# Designing an antibody Fv against a nematode globin-like protein

The target is a globin-like protein from Spirurina, annotated by orthology to a C. elegans protein. The sequence used here may be a single domain of it.

Target sequence: MLACHALADMQDDPSTFKAYSREIIDRHLRMNIHLEPKWWNDFWQIFLEFLETKGPVDDATKKAWLELGKQFSDECLAHLKNLGQPH

Starting antibody Fv: VH: QVQLVQSGGEVKKPGASVKVSCKASGYKIKYAAISWVRQAPGQGLEWMGWILPFADAIKYAQKVQGRVSMTIDTHTSTANMELRSLRSDDTAVYYCAKEDVFFLLEFFDEDESVWGQGTTVTVSS VL: DVVMTQSPLSLPVTLGQPASISCRSSQSLDDDYWGNLLSWFQQRPGQSPRRLIYKASNRDSGVPDRFSGSGSGTDFTLKISRVEAEDVGVYYCMQVMQDPFTFGGGTKVEIK

Computed backbone of the complex, before any changes:
Amino acid sequence: MLACHALADMQDDPSTFKAYSREIIDRHLRMNIHLEPKWWNDFWQIFLEFLETKGPVDDATKKAWLELGKQFSDECLAHLKNLGQPH
Amino acid sequence: QVQLVQSGGEVKKPGASVKVSCKASGYKIKYAAISWVRQAPGQGLEWMGWILPFADAIKYAQKVQGRVSMTIDTHTSTANMELRSLRSDDTAVYYCAKEDVFFLLEFFDEDESVWGQGTTVTVSS
Amino acid sequence: DVVMTQSPLSLPVTLGQPASISCRSSQSLDDDYWGNLLSWFQQRPGQSPRRLIYKASNRDSGVPDRFSGSGSGTDFTLKISRVEAEDVGVYYCMQVMQDPFTFGGGTKVEIK
């Protein structure tokens, strides 16, 4: 399952959404992958660019993805901070 | 159809450098990782590293750290791997691969693994 | 590093018969959210590797259904239900749970 679809499916369950977001960070750290903290937010613009390579994406859809993306990036950066990582 | 086409084989002397290119077609190279894997004669597969173009992120295997550079040119849809200070034990077939091996890549995931045809690099004195 | 141990190293098989290849990891590959982070590759003689299975049990597009993957944690199996002549080659498992990514030593499948 794509991570973006899993996150969207969890929007109505904040505790599960946050736990999944934190596990994505934990997985990258276990793989010794250390992305610049800003990438956890900047990724969503790149994701929308990718979606547009598949066809037009209307403004409402873009807004919905960016709102989900903000919730995700907020939790990722908070988790990095709690782990003593660059945030 | 997704394809990775690599540059031709090379014979090098110890201490030289080699650059292997890998041209992508059938997808946008920016949105997928390129991994580099090598295989010494009669041996198994050894991971060398990956480059994540959309995140400006690169990971090199410790064994080649300091001698390897991986780059992406999105305009030419080409990945390049350069290995410097060559030694005889760098003799191998070098492969580039589009592999979805990372959770971050599952955002763009097309369940498709594609490997280049391989580039034979021979290092001999 | 996660050590990947394959057995057998060589597997002679009669055409039409099943084949089974084992892969064992030195630590668990089971991720709570993403499943078992183990892939299987086939390398036919003179060819590039080709991924057959990802996340332990998912067949890649275009892979015949005679190939199946199973297992979890540290023990994984690739099965070929009825071996065909085109299945000759070396099979590798690869873990992507932990840096550095590592391959098994390979299992050579041959007809006889």

The site is mostly helical. Target W39, F43, I46, F47 and F50 form a hydrophobic surface facing the heavy chain, while Y20, E23, I24, R27, R30 and M31 form a more polar stretch facing the light chain.

All structures and binding outcomes here are computed, not measured. Antibody residues are labelled heavy or light and numbered sequentially along each chain; other residues are the target's. Each variant is compared with the template, the best design so far.

## Light D32R + light L37Y

In CDR-L1, light D32 has no consistent partner and light L37 rests against R27. Relative to the starting template, the pair is predicted to strengthen the association.

Light R32 forms a salt bridge with E23, and light Y37 adds a hydrogen bond to its packing against R27. Either polar pairing could explain the gain. This variant becomes the template.

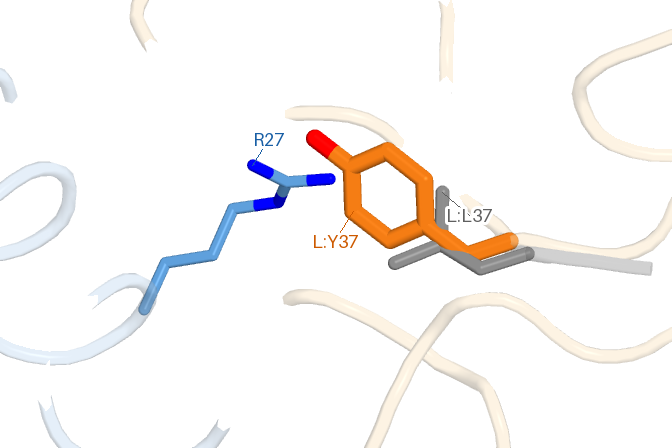
Light L37Y beside target R27, with the old side chain gray, the new one orange and target residues blue. Throughout, dashed lines are the polar contacts of just the one model drawn; the description keeps to bonds found in a majority of the models.

## Light D31S + light W34F

Light D31 bridges to R30 but lies near the like-charged E23. Light W34 hydrogen-bonds to Y20 and contacts Y20, E23 and I24. The pair weakens predicted binding.

Phenylalanine keeps the packing without the hydrogen bond, and serine only grazes E23. Losing the salt bridge with nothing comparable in its place is a plausible cause. The template stays.

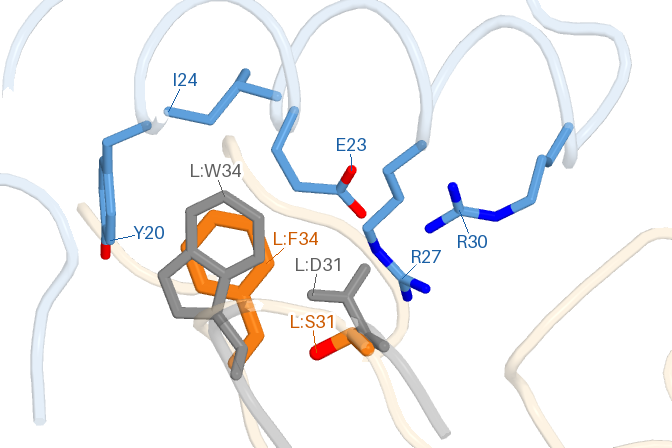
Light W34F and light D31S with target Y20, E23, I24, R27 and R30.

## Heavy F107W + light Y33L

Heavy F107, in CDR-H3, contacts F43, and light Y33 lies against Y20 and E23. Under these mutations, the modelled interface becomes neither stronger nor weaker.

Leucine keeps the tyrosine's partners, while tryptophan spreads across A3, C4, I24, W39, F43, W44 and F72. Touching more residues need not mean a better fit, and neither mutation is kept.

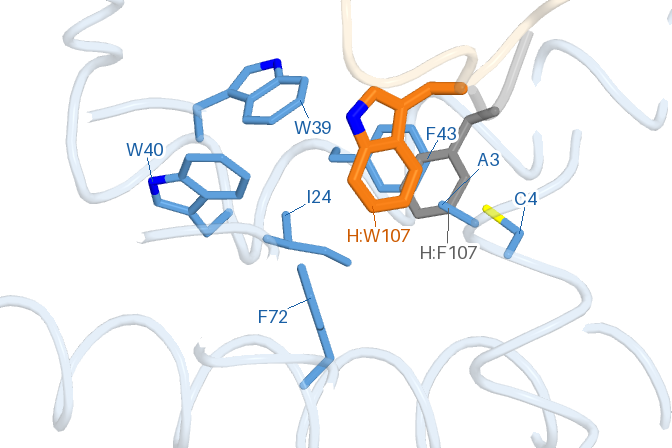
Heavy F107W among target A3, C4, I24, W39, W40, F43 and F72.

## Heavy A55F + light D31Y

Heavy A55, in CDR-H2, brushes L35 and W39; light D31 pairs with R30. Predicted affinity shows no real departure from the template, which stays.

Heavy F55 settles against L35 and W39, and light Y31 hydrogen-bonds to E23 and the R27 backbone. These contacts may offset the lost salt bridges from light D31 to R30 and heavy K30 to E49.

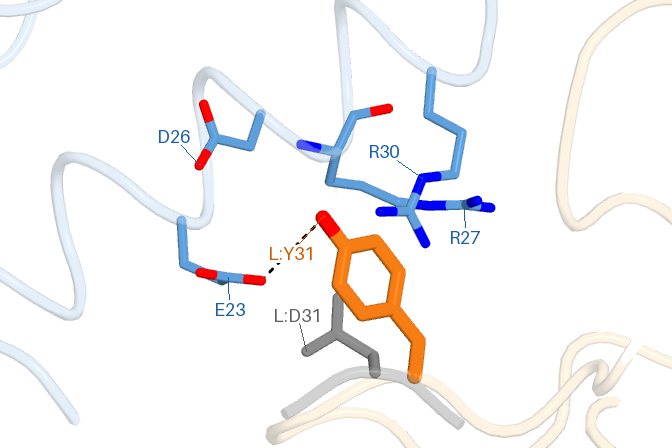
Light D31Y with target E23, D26, R27 and R30.

## Heavy F103Y + heavy F107Y + light F101Y

These phenylalanines respectively skim I33, contact F43 and contact M31. Adding a hydroxyl to each is computed to be binding-neutral.

Heavy Y107 hydrogen-bonds to H28, but heavy Y103 finds no lasting partner and light Y101 only brushes M31 and I33. Gains and losses may cancel, and the template is unchanged.

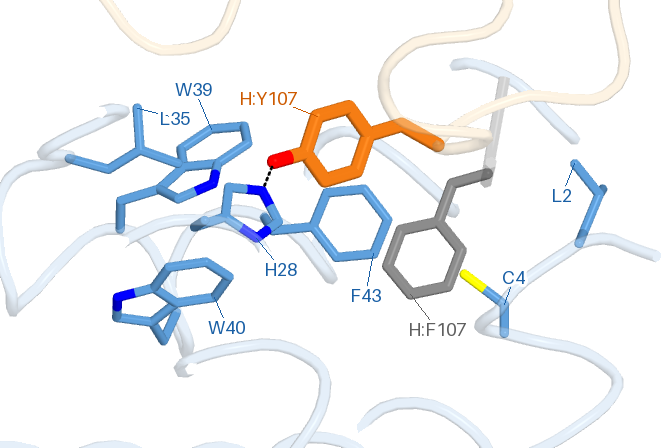
Heavy F107Y among target L2, C4, H28, L35, W39, W40 and F43.

## Heavy F102L + heavy L105N

Heavy F102 makes a backbone hydrogen bond to R27. Heavy L105 contacts I24 and F43 and bonds backbone to backbone with A3. For this pair, predicted binding is lower.

Heavy L102 just reaches M31 and I33, and heavy N105 disengages. A polar amide probably suits these nonpolar neighbours poorly, though either mutation could have unsettled the loop. Both are dropped.

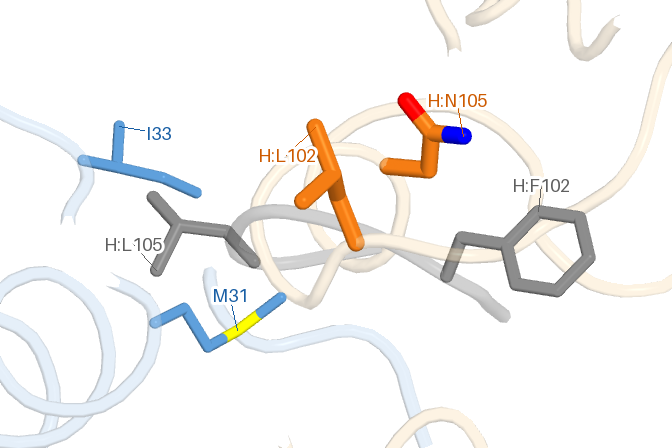
Heavy L105N and heavy F102L near target M31 and I33, with the old binder overlaid on the new pose.

## Heavy F54L + light Y37D

Heavy F54 leans on I46, and light Y37 hydrogen-bonds to R27. Relative to the template, the pair does not appreciably alter the modelled association.

Leucine still meets I46, and aspartate bridges to R27 and R30. That charge match may be balanced by the heavy chain's lost contacts with E49. The template stands.

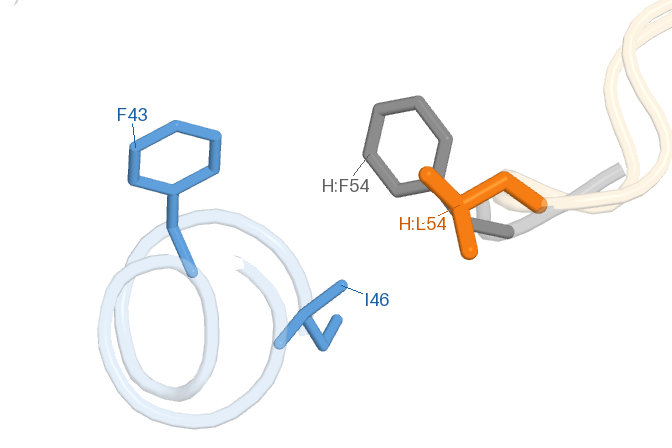
Heavy F54L beside target F43 and I46.

## Heavy A55V + heavy F108W

Heavy A55 sits at the edge of L35 and W39, while heavy F108 rests on F50. Enlarging both has essentially no effect on predicted binding.

Valine engages L35 and W39, and tryptophan covers F43, F47 and F50. The surface seems to accept extra bulk without rewarding it, so neither is retained.

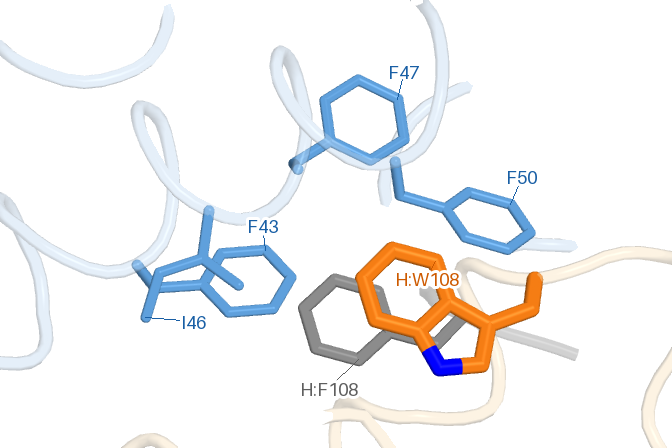
Heavy F108W against target F43, I46, F47 and F50.

## Heavy Y31R + heavy V101I + heavy F103Y

Heavy Y31, in CDR-H1, lies across I46, E49 and F50 and hydrogen-bonds to E49. Heavy V101 has no regular partner, and heavy F103 skims I33. Under these mutations, the interface is expected to become much weaker.

Arginine only grazes F50 and T53, forming no salt bridge with E49; the other two make glancing contacts around R27. Losing the ring from a largely hydrophobic surface is a likely cause, though it is not isolated. The variant is discarded.

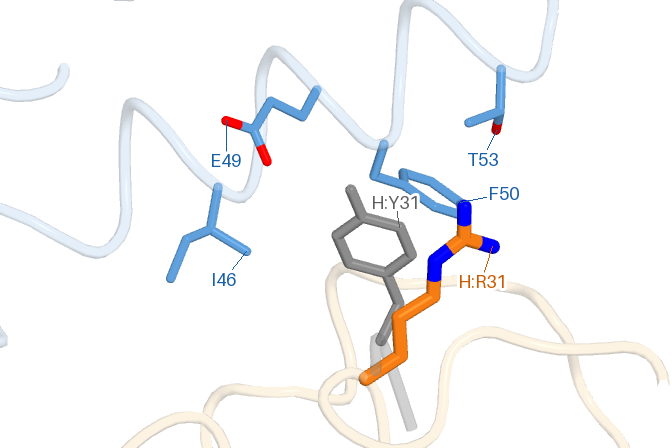
Heavy Y31R with target I46, E49, F50 and T53.

## Heavy F107L + light M97Y + light F101I

Heavy F107 contacts F43. In CDR-L3, light M97 contacts R30 and light F101 contacts M31. Predicted affinity improves over the template.

Leucine fits against C4 and F43, while isoleucine loosens the M31 contact. Light Y97 makes a backbone hydrogen bond to R30, and neighbouring light Q98 bonds to the R30 backbone. Better seating of CDR-L3 may help, but no single mutation can take the credit. All three enter the template.

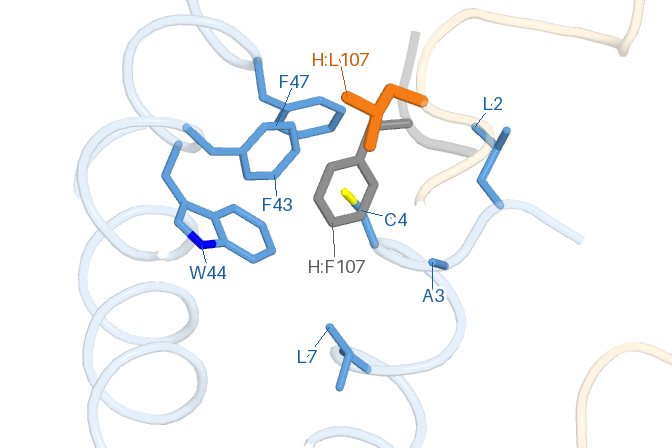
Heavy F107L among target L2, A3, C4, L7, F43, W44 and F47.

## Heavy L105I + heavy D109E + light Y33D

Heavy L105 now contacts W39 and F43, heavy D109 brushes L2 and F50, and light Y33 meets Y20 and E23. The combination is predicted to be binding-neutral and is not kept.

Isoleucine disengages, while glutamate reaches F50. Light D33 gains a backbone hydrogen bond to E23 but brings like charges together. A new salt bridge from light D31 to R27 may help compensate.

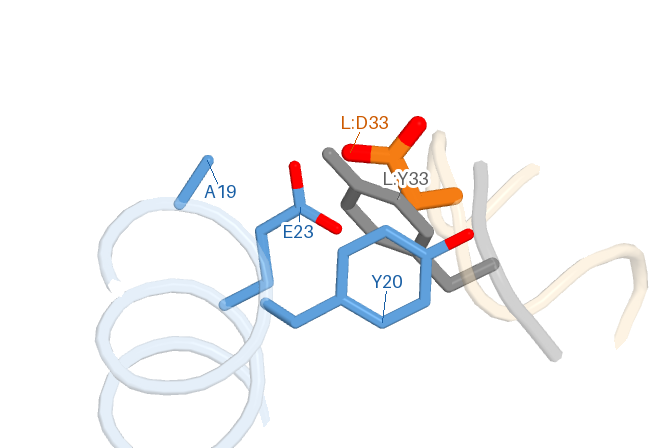
Light Y33D beside target A19, Y20 and E23.

## Heavy F108L + light D31L + light I101L

Heavy F108 rests on F50, light D31 bridges to R30, and light I101 skims M31. For the three leucines, computed binding is far lower.

Each finds a partner: heavy L108 meets F43, F47 and F50, light L31 meets R27, and light L101 meets M31. However, R30 loses its salt bridge and its hydrogen bonds with light Y97 and Q98. Nonpolar contact probably cannot replace these, and losing the heavy-chain ring may also cost. The template stays.

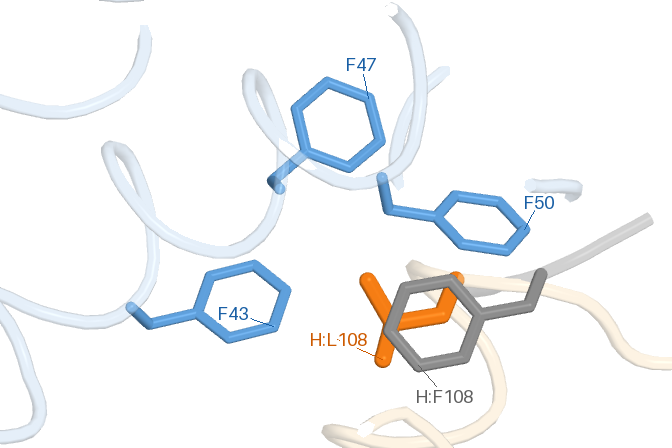
Heavy F108L against target F43, F47 and F50.

## Light Y33L + light Y37D

Light Y33 lies against Y20 and E23, and light Y37 bonds to R27. The pair leaves the predicted association about the same.

Leucine preserves the packing, and aspartate again bridges to R27 and R30. Both positions appear to have workable alternatives, but the template keeps its tyrosines.

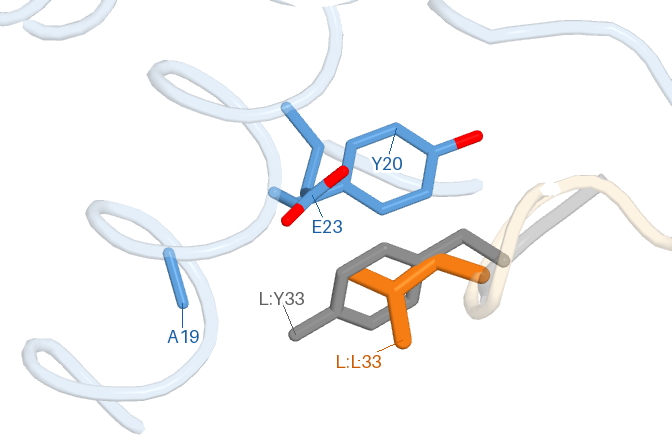
Light Y33L beside target A19, Y20 and E23.

## Heavy F54I + light D99S

Heavy F54 contacts W39 and I46. Light D99 contacts M31 and N32 and hydrogen-bonds to N32. The pair weakens modelled binding.

Isoleucine retains only I46 and serine only M31, and light Q98 loses its bond to R30. The smaller side chains probably loosen both CDR-H2 and CDR-L3. Neither is carried forward.

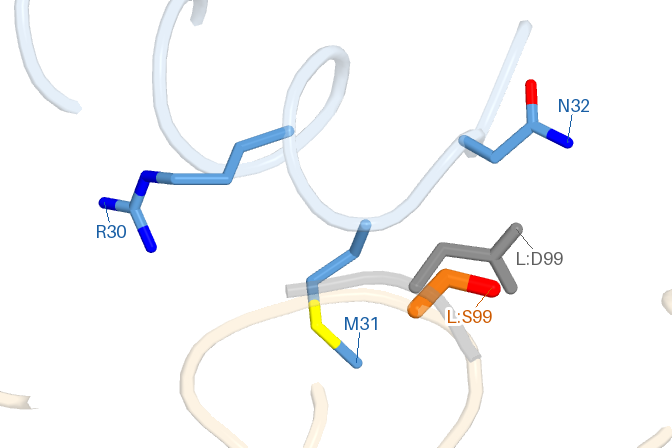
Light D99S with target R30, M31 and N32.

## Heavy A55I + heavy L104D

Heavy A55 touches W39. Heavy L104 nestles against H28, W39 and W40, with a backbone hydrogen bond to R27. Under these mutations, the computed interface becomes weaker.

Isoleucine contacts L35 and W39, but aspartate loses hold of the target. Since earlier variants tolerate larger residues at heavy 55, the likelier cause is placing a charge among aromatic rings. The template stands.

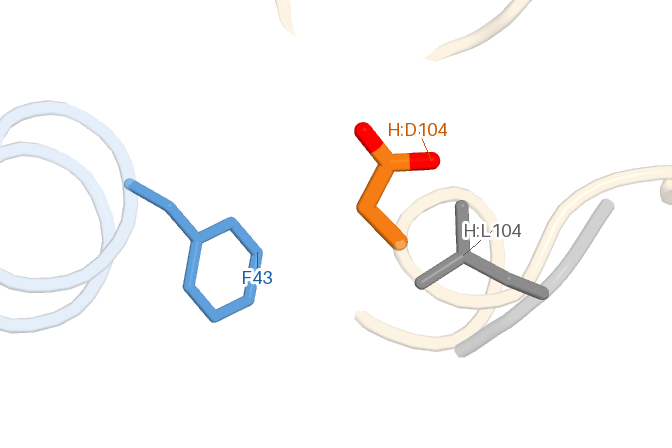
Heavy L104D near target F43, with the old binder overlaid on the new pose.

## Light Y33F + light W34F

Light Y33 contacts Y20 and E23, and light W34 now contacts A3, Y20 and I24. Predicted affinity improves over the template.

Light F33 adds A19 to its partners, and light F34 covers Y20, E23 and I24. Two plain rings may fit this helix face more closely. The result also points toward light D31S as the cause of the earlier decline involving light W34F, although the template differed. Both mutations are adopted.

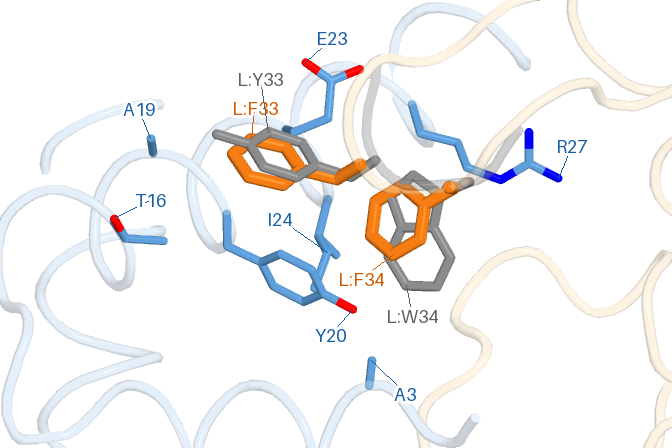
Light W34F and light Y33F with target A3, T16, A19, Y20, E23, I24 and R27.

## Heavy A55V + light Y97G

Heavy A55 touches W39, while light Y97 lies against R30 and makes a backbone hydrogen bond to it. The pair is computed to be binding-neutral and is not kept.

Valine gains a backbone hydrogen bond to W39. Glycine only brushes R27 and M31, and light Q98 loses its R30 bond. New CDR-H3 contacts with F43 and F47 may compensate, or the tyrosine may matter less than its contacts suggest.

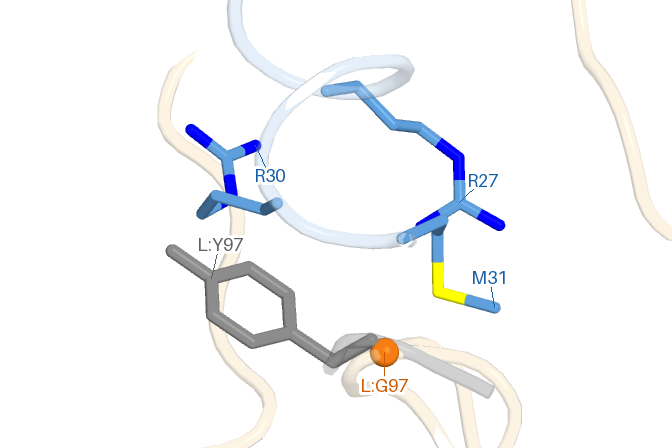
Light Y97G with target R27, R30 and M31.

## The final design and what the target favors

The best design carries heavy F107L and light D32R + Y33F + W34F + L37Y + M97Y + F101I. It is predicted to bind far better than the start, with a confidently modelled interface.

Final antibody Fv: VH: QVQLVQSGGEVKKPGASVKVSCKASGYKIKYAAISWVRQAPGQGLEWMGWILPFADAIKYAQKVQGRVSMTIDTHTSTANMELRSLRSDDTAVYYCAKEDVFFLLELFDEDESVWGQGTTVTVSS VL: DVVMTQSPLSLPVTLGQPASISCRSSQSLDDRFFGNYLSWFQQRPGQSPRRLIYKASNRDSGVPDRFSGSGSGTDFTLKISRVEAEDVGVYYCMQVYQDPITFGGGTKVEIK

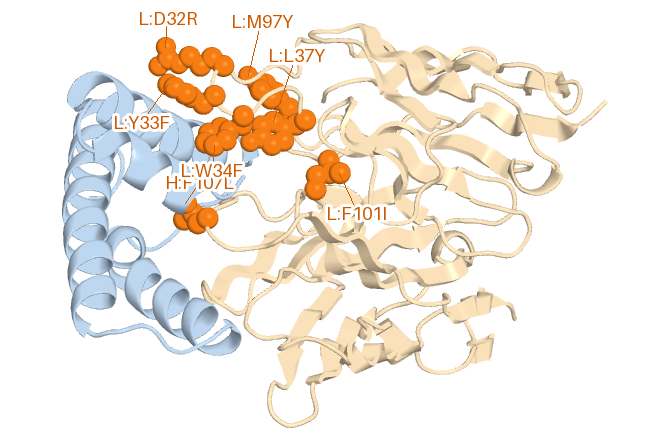
The final complex, with the target pale blue, the binder pale orange and side chains that differ from the start as orange spheres.

On the hydrophobic surface from W39 to F50, the predictions favor rings at heavy 31, 54 and 108, with heavy K30 pairing with E49. Leucine suits heavy 104, beside H28, and heavy 107, against A3, C4 and F43. Extra bulk at heavy 55, 107 or 108 brings no evident benefit.

On the other stretch, they favor phenylalanines at light 33 and 34 over Y20, E23 and I24, and polar partners for the target's arginines: tyrosine or aspartate at light 37 for R27, and light D31 and CDR-L3 hydrogen bonds for R30. Light D99 covers M31 and N32. Light R32 is retained, but its early salt bridge is absent from the final model.

The predictions argue against charged or polar residues at heavy 104 and 105, arginine at heavy 31, and giving up light D31 or D99 without replacing their polar contacts. Because every variant combines mutations, these single-position preferences remain inferences.